# Mutations in an antibody Fv against the toxin RelE

The target is the addiction module toxin RelE from Pseudomonadota: MRVSFNPEALAEAEEATRWYRDNGGSSPSRAFTQELRRVVLLASEQPGIGNAGLHGTVRLYFKRFPYTLVFRIQGESVRVIAIAHQSRRPGYWVERR

The starting Fv has a heavy chain (HC) and a light chain (LC), each numbered sequentially: VH: QVQLQQSGPRLVRPSQTLSLTCAISGDSVHSGSRYSNWIRQSPSRGLEWLGYTRPGSSIKNDYAVSVKSRITVNPDTSRNQFTLQLNSVTPEDTALYYCARGITRSLLAYWGQGTLVTVSS VL: QSALTQPASVSGSPGQSITISCTGTSSDVIADDGVSWYQQHPDKAPKVLLYYAMFLRSGVSSRFSGSKSGNTASLTISGLQAEDQADYHCSSLGDSDQLVFGGGTKLTVL

Predicted structure:
């Protein structure tokens, strides 16, 4: 399936990547971006394996990182709604399209 | 539709200040999730990022090391635009100047039409 | 000097696939911040094609694809068409969070 990102989800991905670099160096930052790619590709290839979430979204958990991929299936596309840190309030992204 | 419209002089004399303006329609310059950038392009240096402004609770700016001592990028919320000022120009500053709005620092999703600026006497 | 190295030119025939490389001079320049690819036709502003090395911007043909291995990102164009003849630029954030562009690649469609 084709993948697209809500702009705020892209900003969350960039912020997390830089945070791991600033606080852990290039190794954990690279591991985060590799996991992000893995989870997004999994959503695009097997959109049905995630857990149902709020407001018609699907969730996929990151391995070894406290993040959740929140996405919707829109026709032939996967729309990434959030790269949500697990400490954030559930549904803080509800206005995102 | 987000659109960027550039304006400013096409000829500037050495030692003067180059000033360009980028007007935004379809989005707000004050959005804290956007980066308002200036980029220039020349045959000898290709695309060269100059700097951005990012409005928010406090304005955050960053500038390329090569021009940091001479450059200022400012938002103007009342006119929904942002500006470039480049002081003390030389002929080496002759280039095609673009404004661009980034969704992230690395994703420049919207570009102005470009303004060719010549620095000569 | 650019921290991102691209070949100066590549060429291909209609219907073929071509690949344009973008190699960083630091092992971390591309890995941490992703890569964006821009297409630029003569006398036009750059237009973003790909971001995070592999994701297509809305409205961009799926003939464009991207990948990354180590410190090299690649743009692949399949089923070359005459309108693909343009300059192609990669970009990434450097260690100081400053945006860096590659030197650009001129694609000629024969």

All structures and binding outcomes here are computed predictions, and none comes from an experiment.

1. Does HC T104A with LC G94N improve affinity for the target? No, predicted affinity is about steady. In CDR-H3, threonine rests against target L10, while alanine only grazes L10 and E14. LC position 94 stays at the fringe of target R18. The parent, meaning the best design so far, remains the starting Fv and changes only when a trial beats it.

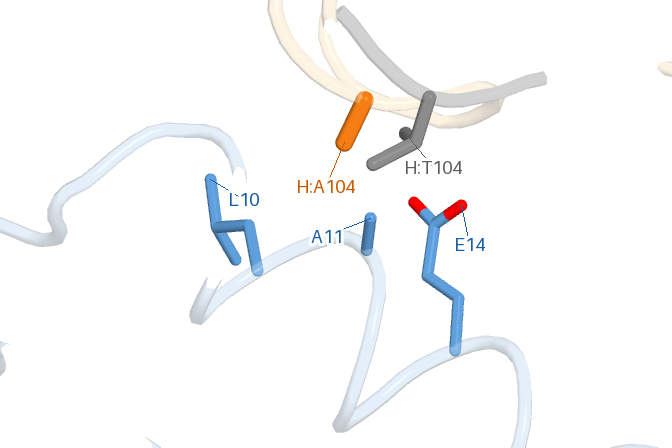
HC T104A is shown with the old side chain in gray, the new one in orange, and target L10, A11 and E14 in blue. Here and below, any dashes link polar atoms that lie close in one sampled model; the text counts only contacts that most of the models share.

2. Would HC S106Y give a better binder than the parent? No, an equivalent one is predicted. This CDR-H3 serine only brushes target E14, and tyrosine finds no lasting contact, so there seems to be little to lose.

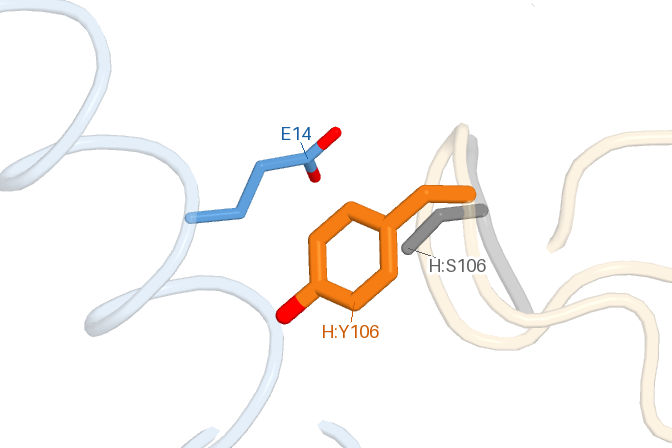
HC S106Y is shown with target E14.

3. Would HC I103L with HC T104N be a gain or a loss for binding? A large predicted loss. In the parent, these CDR-H3 residues lie against target P7 and L10, a nonpolar patch on a helix. The variant cannot be placed reliably on the target. The patch may prefer the shape of the original β-branched side chains, but neither mutation can be blamed alone.

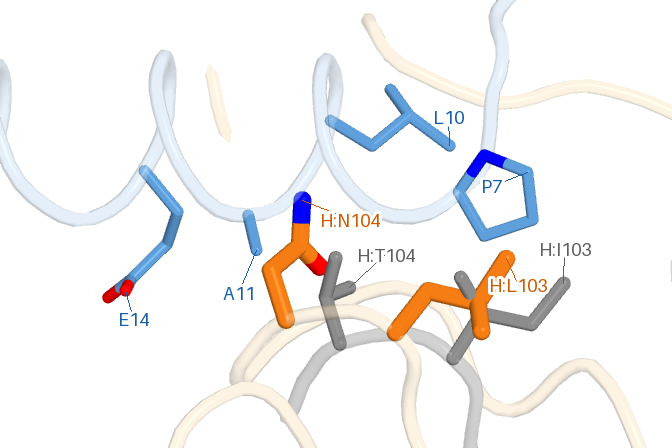
HC I103L and HC T104N are shown with target P7, L10, A11 and E14.

4. In what direction, if any, would LC A31K with LC D32Y move binding? Downward, by prediction. In the parent's CDR-L1, A31 sits against target R30 and D32 forms a salt bridge with target R21. Adding a positive charge and removing a negative one may suit these arginines poorly, though the variant's position is too uncertain to confirm this.

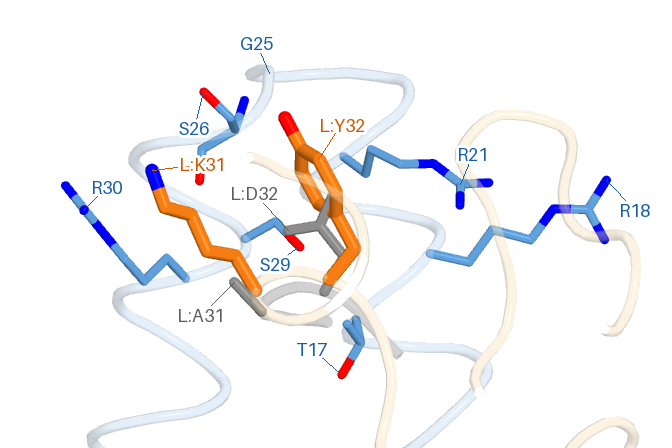
LC A31K and LC D32Y are shown with target residues including R18, R21 and R30.

5. Does HC T104F favor or disfavor binding? It strongly disfavors predicted binding. Threonine fits against target L10, whereas phenylalanine leaves no dependable model of the complex. This mutation stands alone, and alanine is tolerated in trial 1, so the site probably has room only for a small side chain.

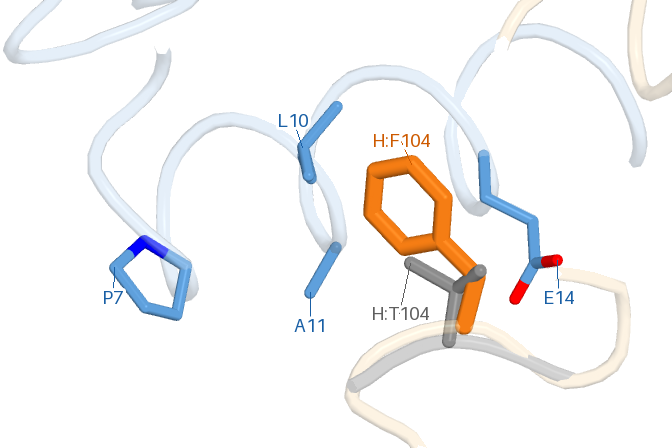
HC T104F is laid onto the parent's pose, with target P7, L10, A11 and E14.

6. Where does the HC L108F variant stand relative to the parent? Level with it in predicted binding. Neither side chain at this CDR-H3 position keeps contact with the target. A salt bridge appears between LC D32 and target R30, but brings no evident benefit.

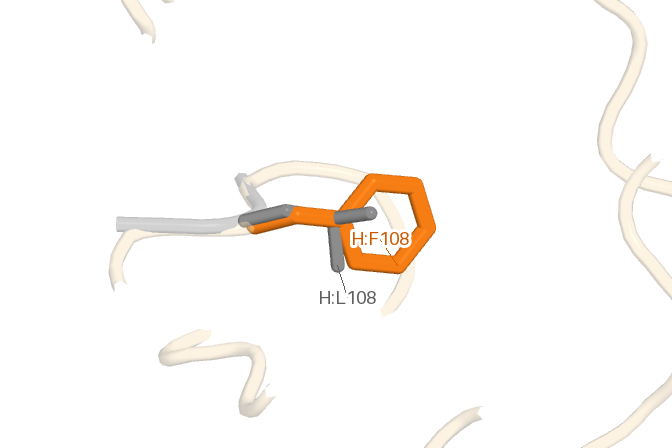
HC L108F is shown with no target residue close enough to draw.

7. Does HC T104E with LC R57G improve affinity? No, predicted affinity drops sharply. The parent's HC T104 lies on target L10, while LC R57 in CDR-L2 just reaches target R2. The variant has no trustworthy pose. A longer, charged side chain beside leucine is a plausible cause, although the glycine may contribute.

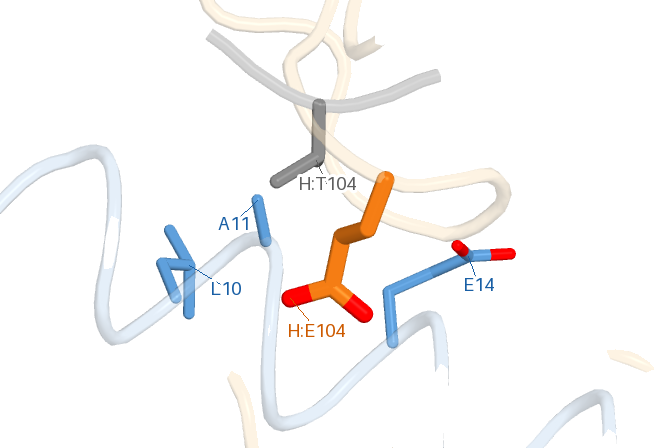
HC T104E is shown with target L10, A11 and E14.

8. Would HC S33R with LC A53S give a better binder? Yes, a better one is predicted. In CDR-H1, serine has no stable contact, but arginine lies along target E8 and A11 and forms a salt bridge with E8, despite nearing the like-charged target R88. LC S53 in CDR-L2 adds only a faint touch on target R37, and LC D32 now meets target S29. The arginine looks the likelier contributor, but it is not tested alone. Both mutations enter the parent.

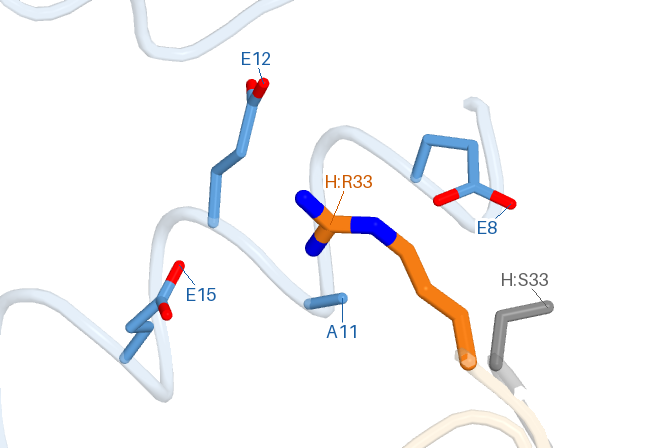
HC S33R is shown with target E8, A11, E12 and E15.

9. Would LC A31G with LC L56S be a gain or a loss? Neither one, by prediction. LC position 31 skims target R18 before and after, and LC position 56 trades a marginal contact with target R2 for one with V3. A new backbone hydrogen bond from LC G94 to target R18 makes no clear difference.

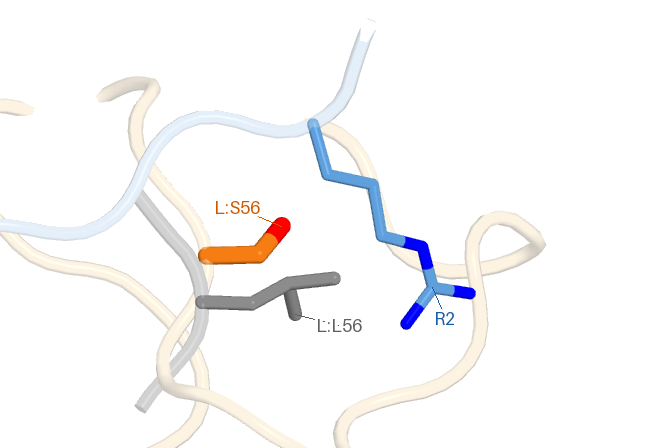
LC L56S is shown with target R2.

10. In what direction, if any, would HC S31G move binding? Predicted binding moves upward. Neither residue at this CDR-H1 position holds on to the target. HC R33 is relieved of its closeness to target R88, but HC R34 loses a salt bridge with target E8 and HC I103 leaves target L10. These mixed changes do not clearly explain the gain. The mutation is carried forward.

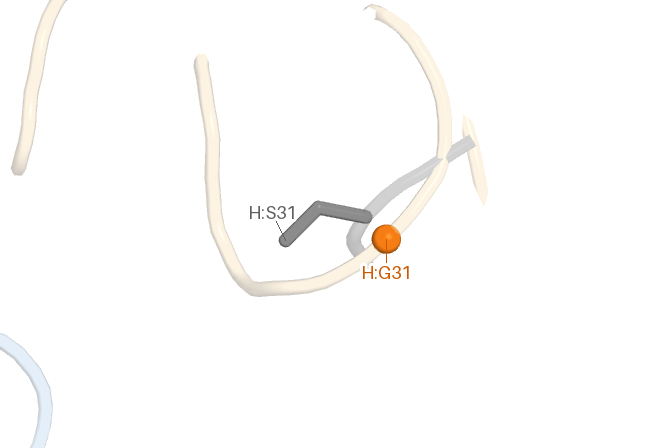
HC S31G is shown with no target residue near enough to draw.

11. Does LC F55Y with LC D97L favor or disfavor binding? It disfavors modelled binding. In CDR-L2, either ring covers the hydrophobic target residues V3, F5 and V40. In CDR-L3, leucine still touches target R18 but gives up aspartate's salt bridge. Elsewhere, LC Y51 gains a hydrogen bond to the target backbone and LC Y52 loses one. The cost could come from the missing charge or from a hydroxyl in a nonpolar site.

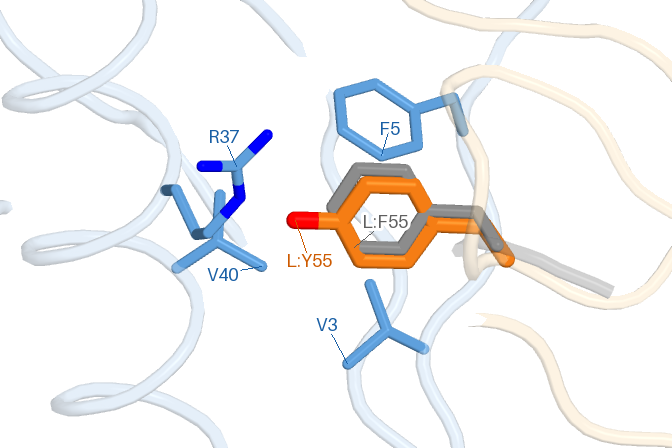
LC F55Y is shown with target V3, F5, R37 and V40.

12. Where does the LC Y52N variant stand against the parent? Far behind it in predicted binding. This CDR-L2 tyrosine nestles against target L10, A13 and L36 and hydrogen bonds to the backbone of A13 and E14. With asparagine, no convincing pose emerges. It is probably too short and polar to fill the space between these helices.

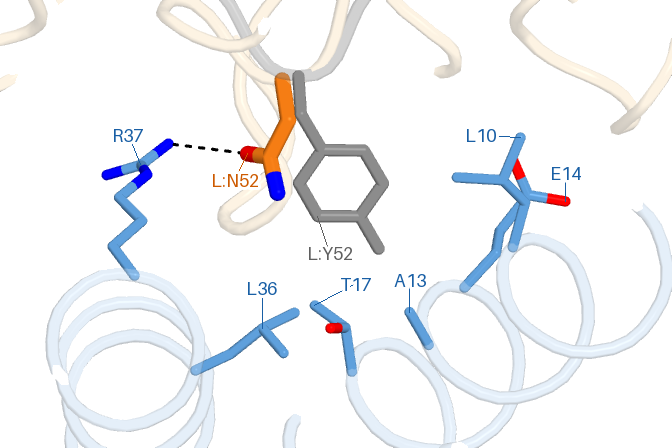
LC Y52N is shown with target residues including L10, A13, E14 and L36.

13. Does HC K60E improve affinity? Yes, predicted affinity improves. The CDR-H2 lysine has no regular partner, whereas glutamate forms a salt bridge with target R18, so complementary charge is the likely reason. HC R34 also regains its bridge to target E8, and HC Y35 engages target E14 as HC T104 and S106 lose their hydrogen bonds to it. The mutation joins the parent.

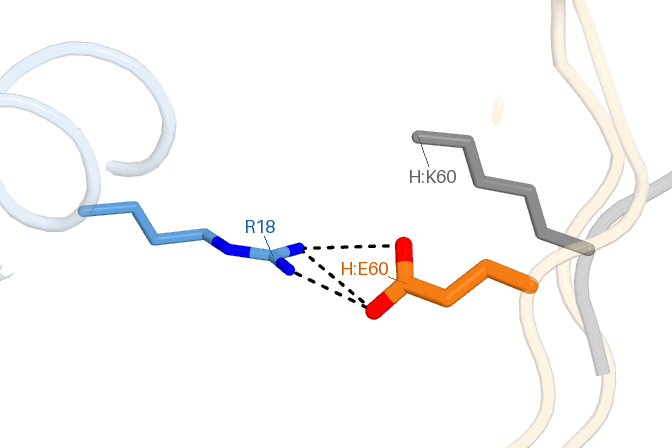
HC K60E is shown with target R18.

14. Would HC R105K with LC V29Q give a better binder? No, a much worse one is expected. The CDR-H3 arginine forms a salt bridge with target E14 and lies against R18, while lysine keeps only the backbone hydrogen bond to E14. LC position 29 loses its faint contact with target R30, and HC R33 loses its bridge to target E8. Positive charge alone may not replace arginine's reach and flat end, though the glutamine could share the blame.

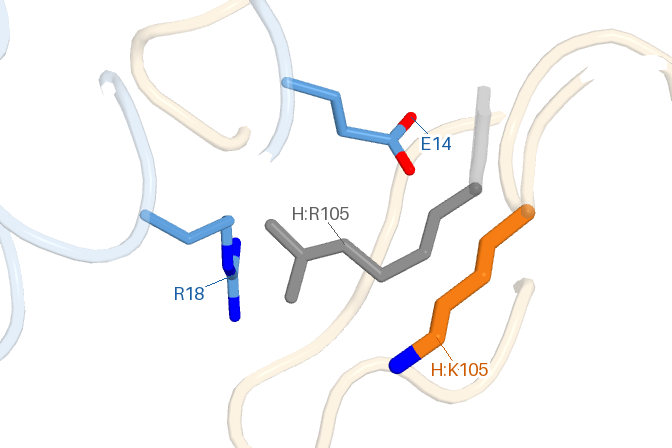
HC R105K is shown with target E14 and R18.

15. Would HC I103Y with LC S53Q be a gain or a loss? A large computed loss. Isoleucine spans target P7 and L10, but tyrosine meets only P7. LC position 53 stays marginal to target R37. HC R34 loses its bridge to target E8, and HC S106 replaces HC Y35 at target E14. The bulky ring may shift the heavy-chain loops, but its effect is not isolated.

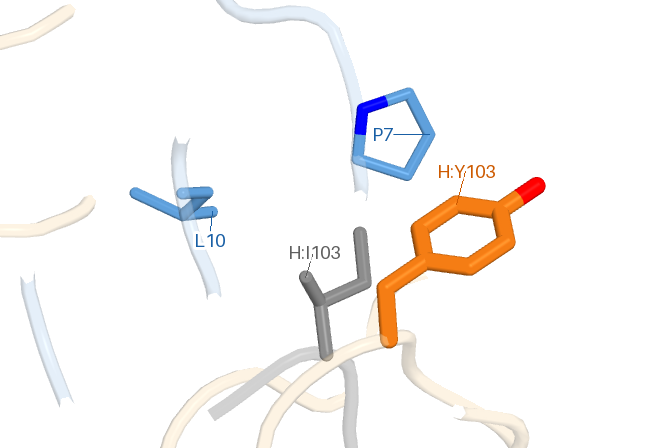
HC I103Y is shown with target P7 and L10.

16. In what direction, if any, would LC D97T move binding? Predicted binding stays put. In this parent, the aspartate forms a salt bridge with target R21, and threonine makes no lasting contact. That bridge appears dispensable, perhaps because it is exposed to water or because a new contact between LC M54 and target R37 compensates.

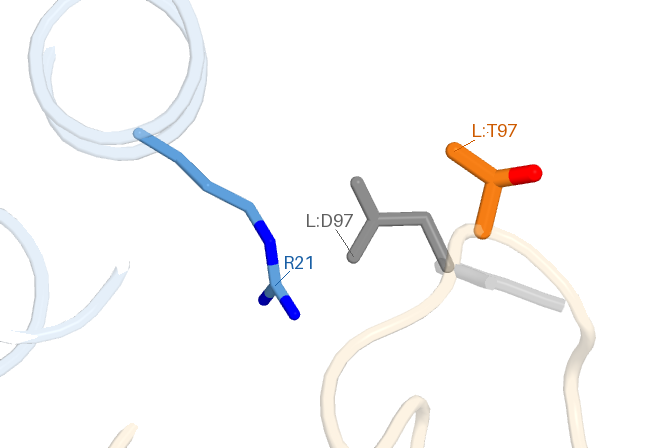
LC D97T is shown with target R21.

17. Does HC E60K with LC D32Y favor or disfavor binding? It heavily disfavors predicted binding. Lysine gives up the salt bridge with target R18. Tyrosine lies against target R21, S26 and S29 but lacks aspartate's bridges to R21 and R30 and its hydrogen bonds. Reversing trial 13 probably explains some of the loss, leaving the tyrosine's share uncertain.

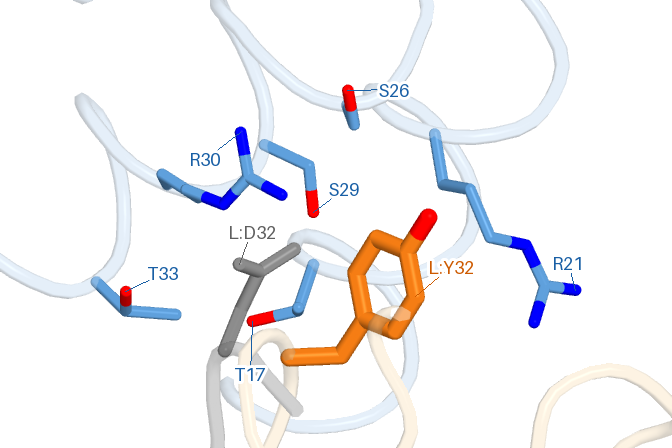
LC D32Y is shown with target residues including R21, S26, S29 and R30.

18. Where does the variant with LC A31R and LC R57W stand relative to the parent? Ahead of it in predicted binding. Neither position has a firm contact in the parent. LC W57 gains a backbone hydrogen bond with target R2, and LC D33 settles against target T33. However, LC R31 sits near the like-charged target R21, and LC D32 loses its salt bridges, so the contacts explain the gain only in part. Both mutations are kept, with neither credited alone.

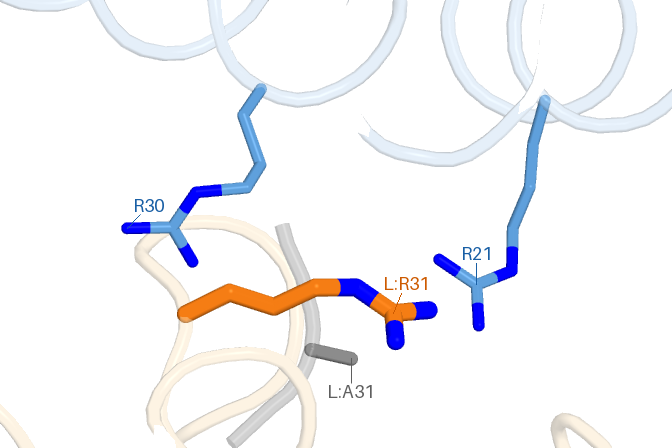
LC A31R is shown with target R21 and R30.

The best design overall carries HC S31G, S33R and K60E with LC A31R, A53S and R57W. It has a confidently modelled interface and is predicted to bind far better than the starting Fv.

Its sequence is: VH: QVQLQQSGPRLVRPSQTLSLTCAISGDSVHGGRRYSNWIRQSPSRGLEWLGYTRPGSSIENDYAVSVKSRITVNPDTSRNQFTLQLNSVTPEDTALYYCARGITRSLLAYWGQGTLVTVSS VL: QSALTQPASVSGSPGQSITISCTGTSSDVIRDDGVSWYQQHPDKAPKVLLYYSMFLWSGVSSRFSGSKSGNTASLTISGLQAEDQADYHCSSLGDSDQLVFGGGTKLTVL

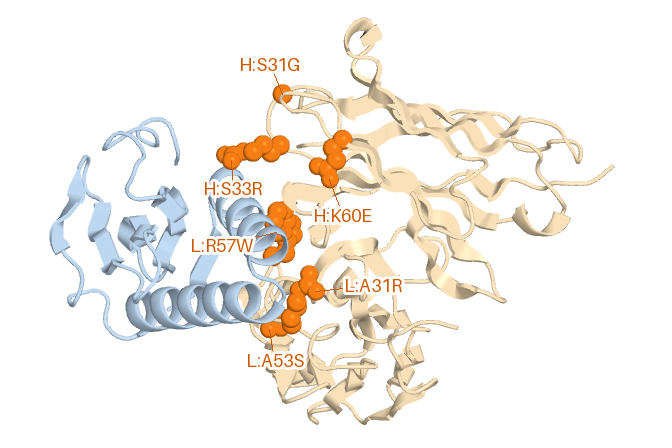
The final complex is shown with the target in pale blue, the binder in pale orange, and side chains that differ from the start as orange spheres.

Against RelE, the predictions favor a closely fitted nonpolar core. This means tyrosine at LC 52 against target L36, phenylalanine at LC 55 over target V3, F5 and V40, isoleucine at HC 103 on target P7 and L10, and a small residue such as threonine at HC 104. LC Y51 and M54 also line this surface, though neither is varied.

Around that core, they favor complementary charges on the heavy chain: arginine at HC 33 facing target E8 and E15, arginine at HC 105 facing target E14, and glutamate at HC 60 facing target R18. Glycine at HC 31 and the pairing of LC R31 with W57 are favored for less clear reasons. HC 106, HC 108 and LC 97 each tolerate the single mutation tried.

The predictions argue most directly against a bulky ring at HC 104, a short polar residue at LC 52 and lysine at HC 60. Paired mutations also suggest caution in replacing HC I103 or HC R105, or in putting tyrosine at LC 32.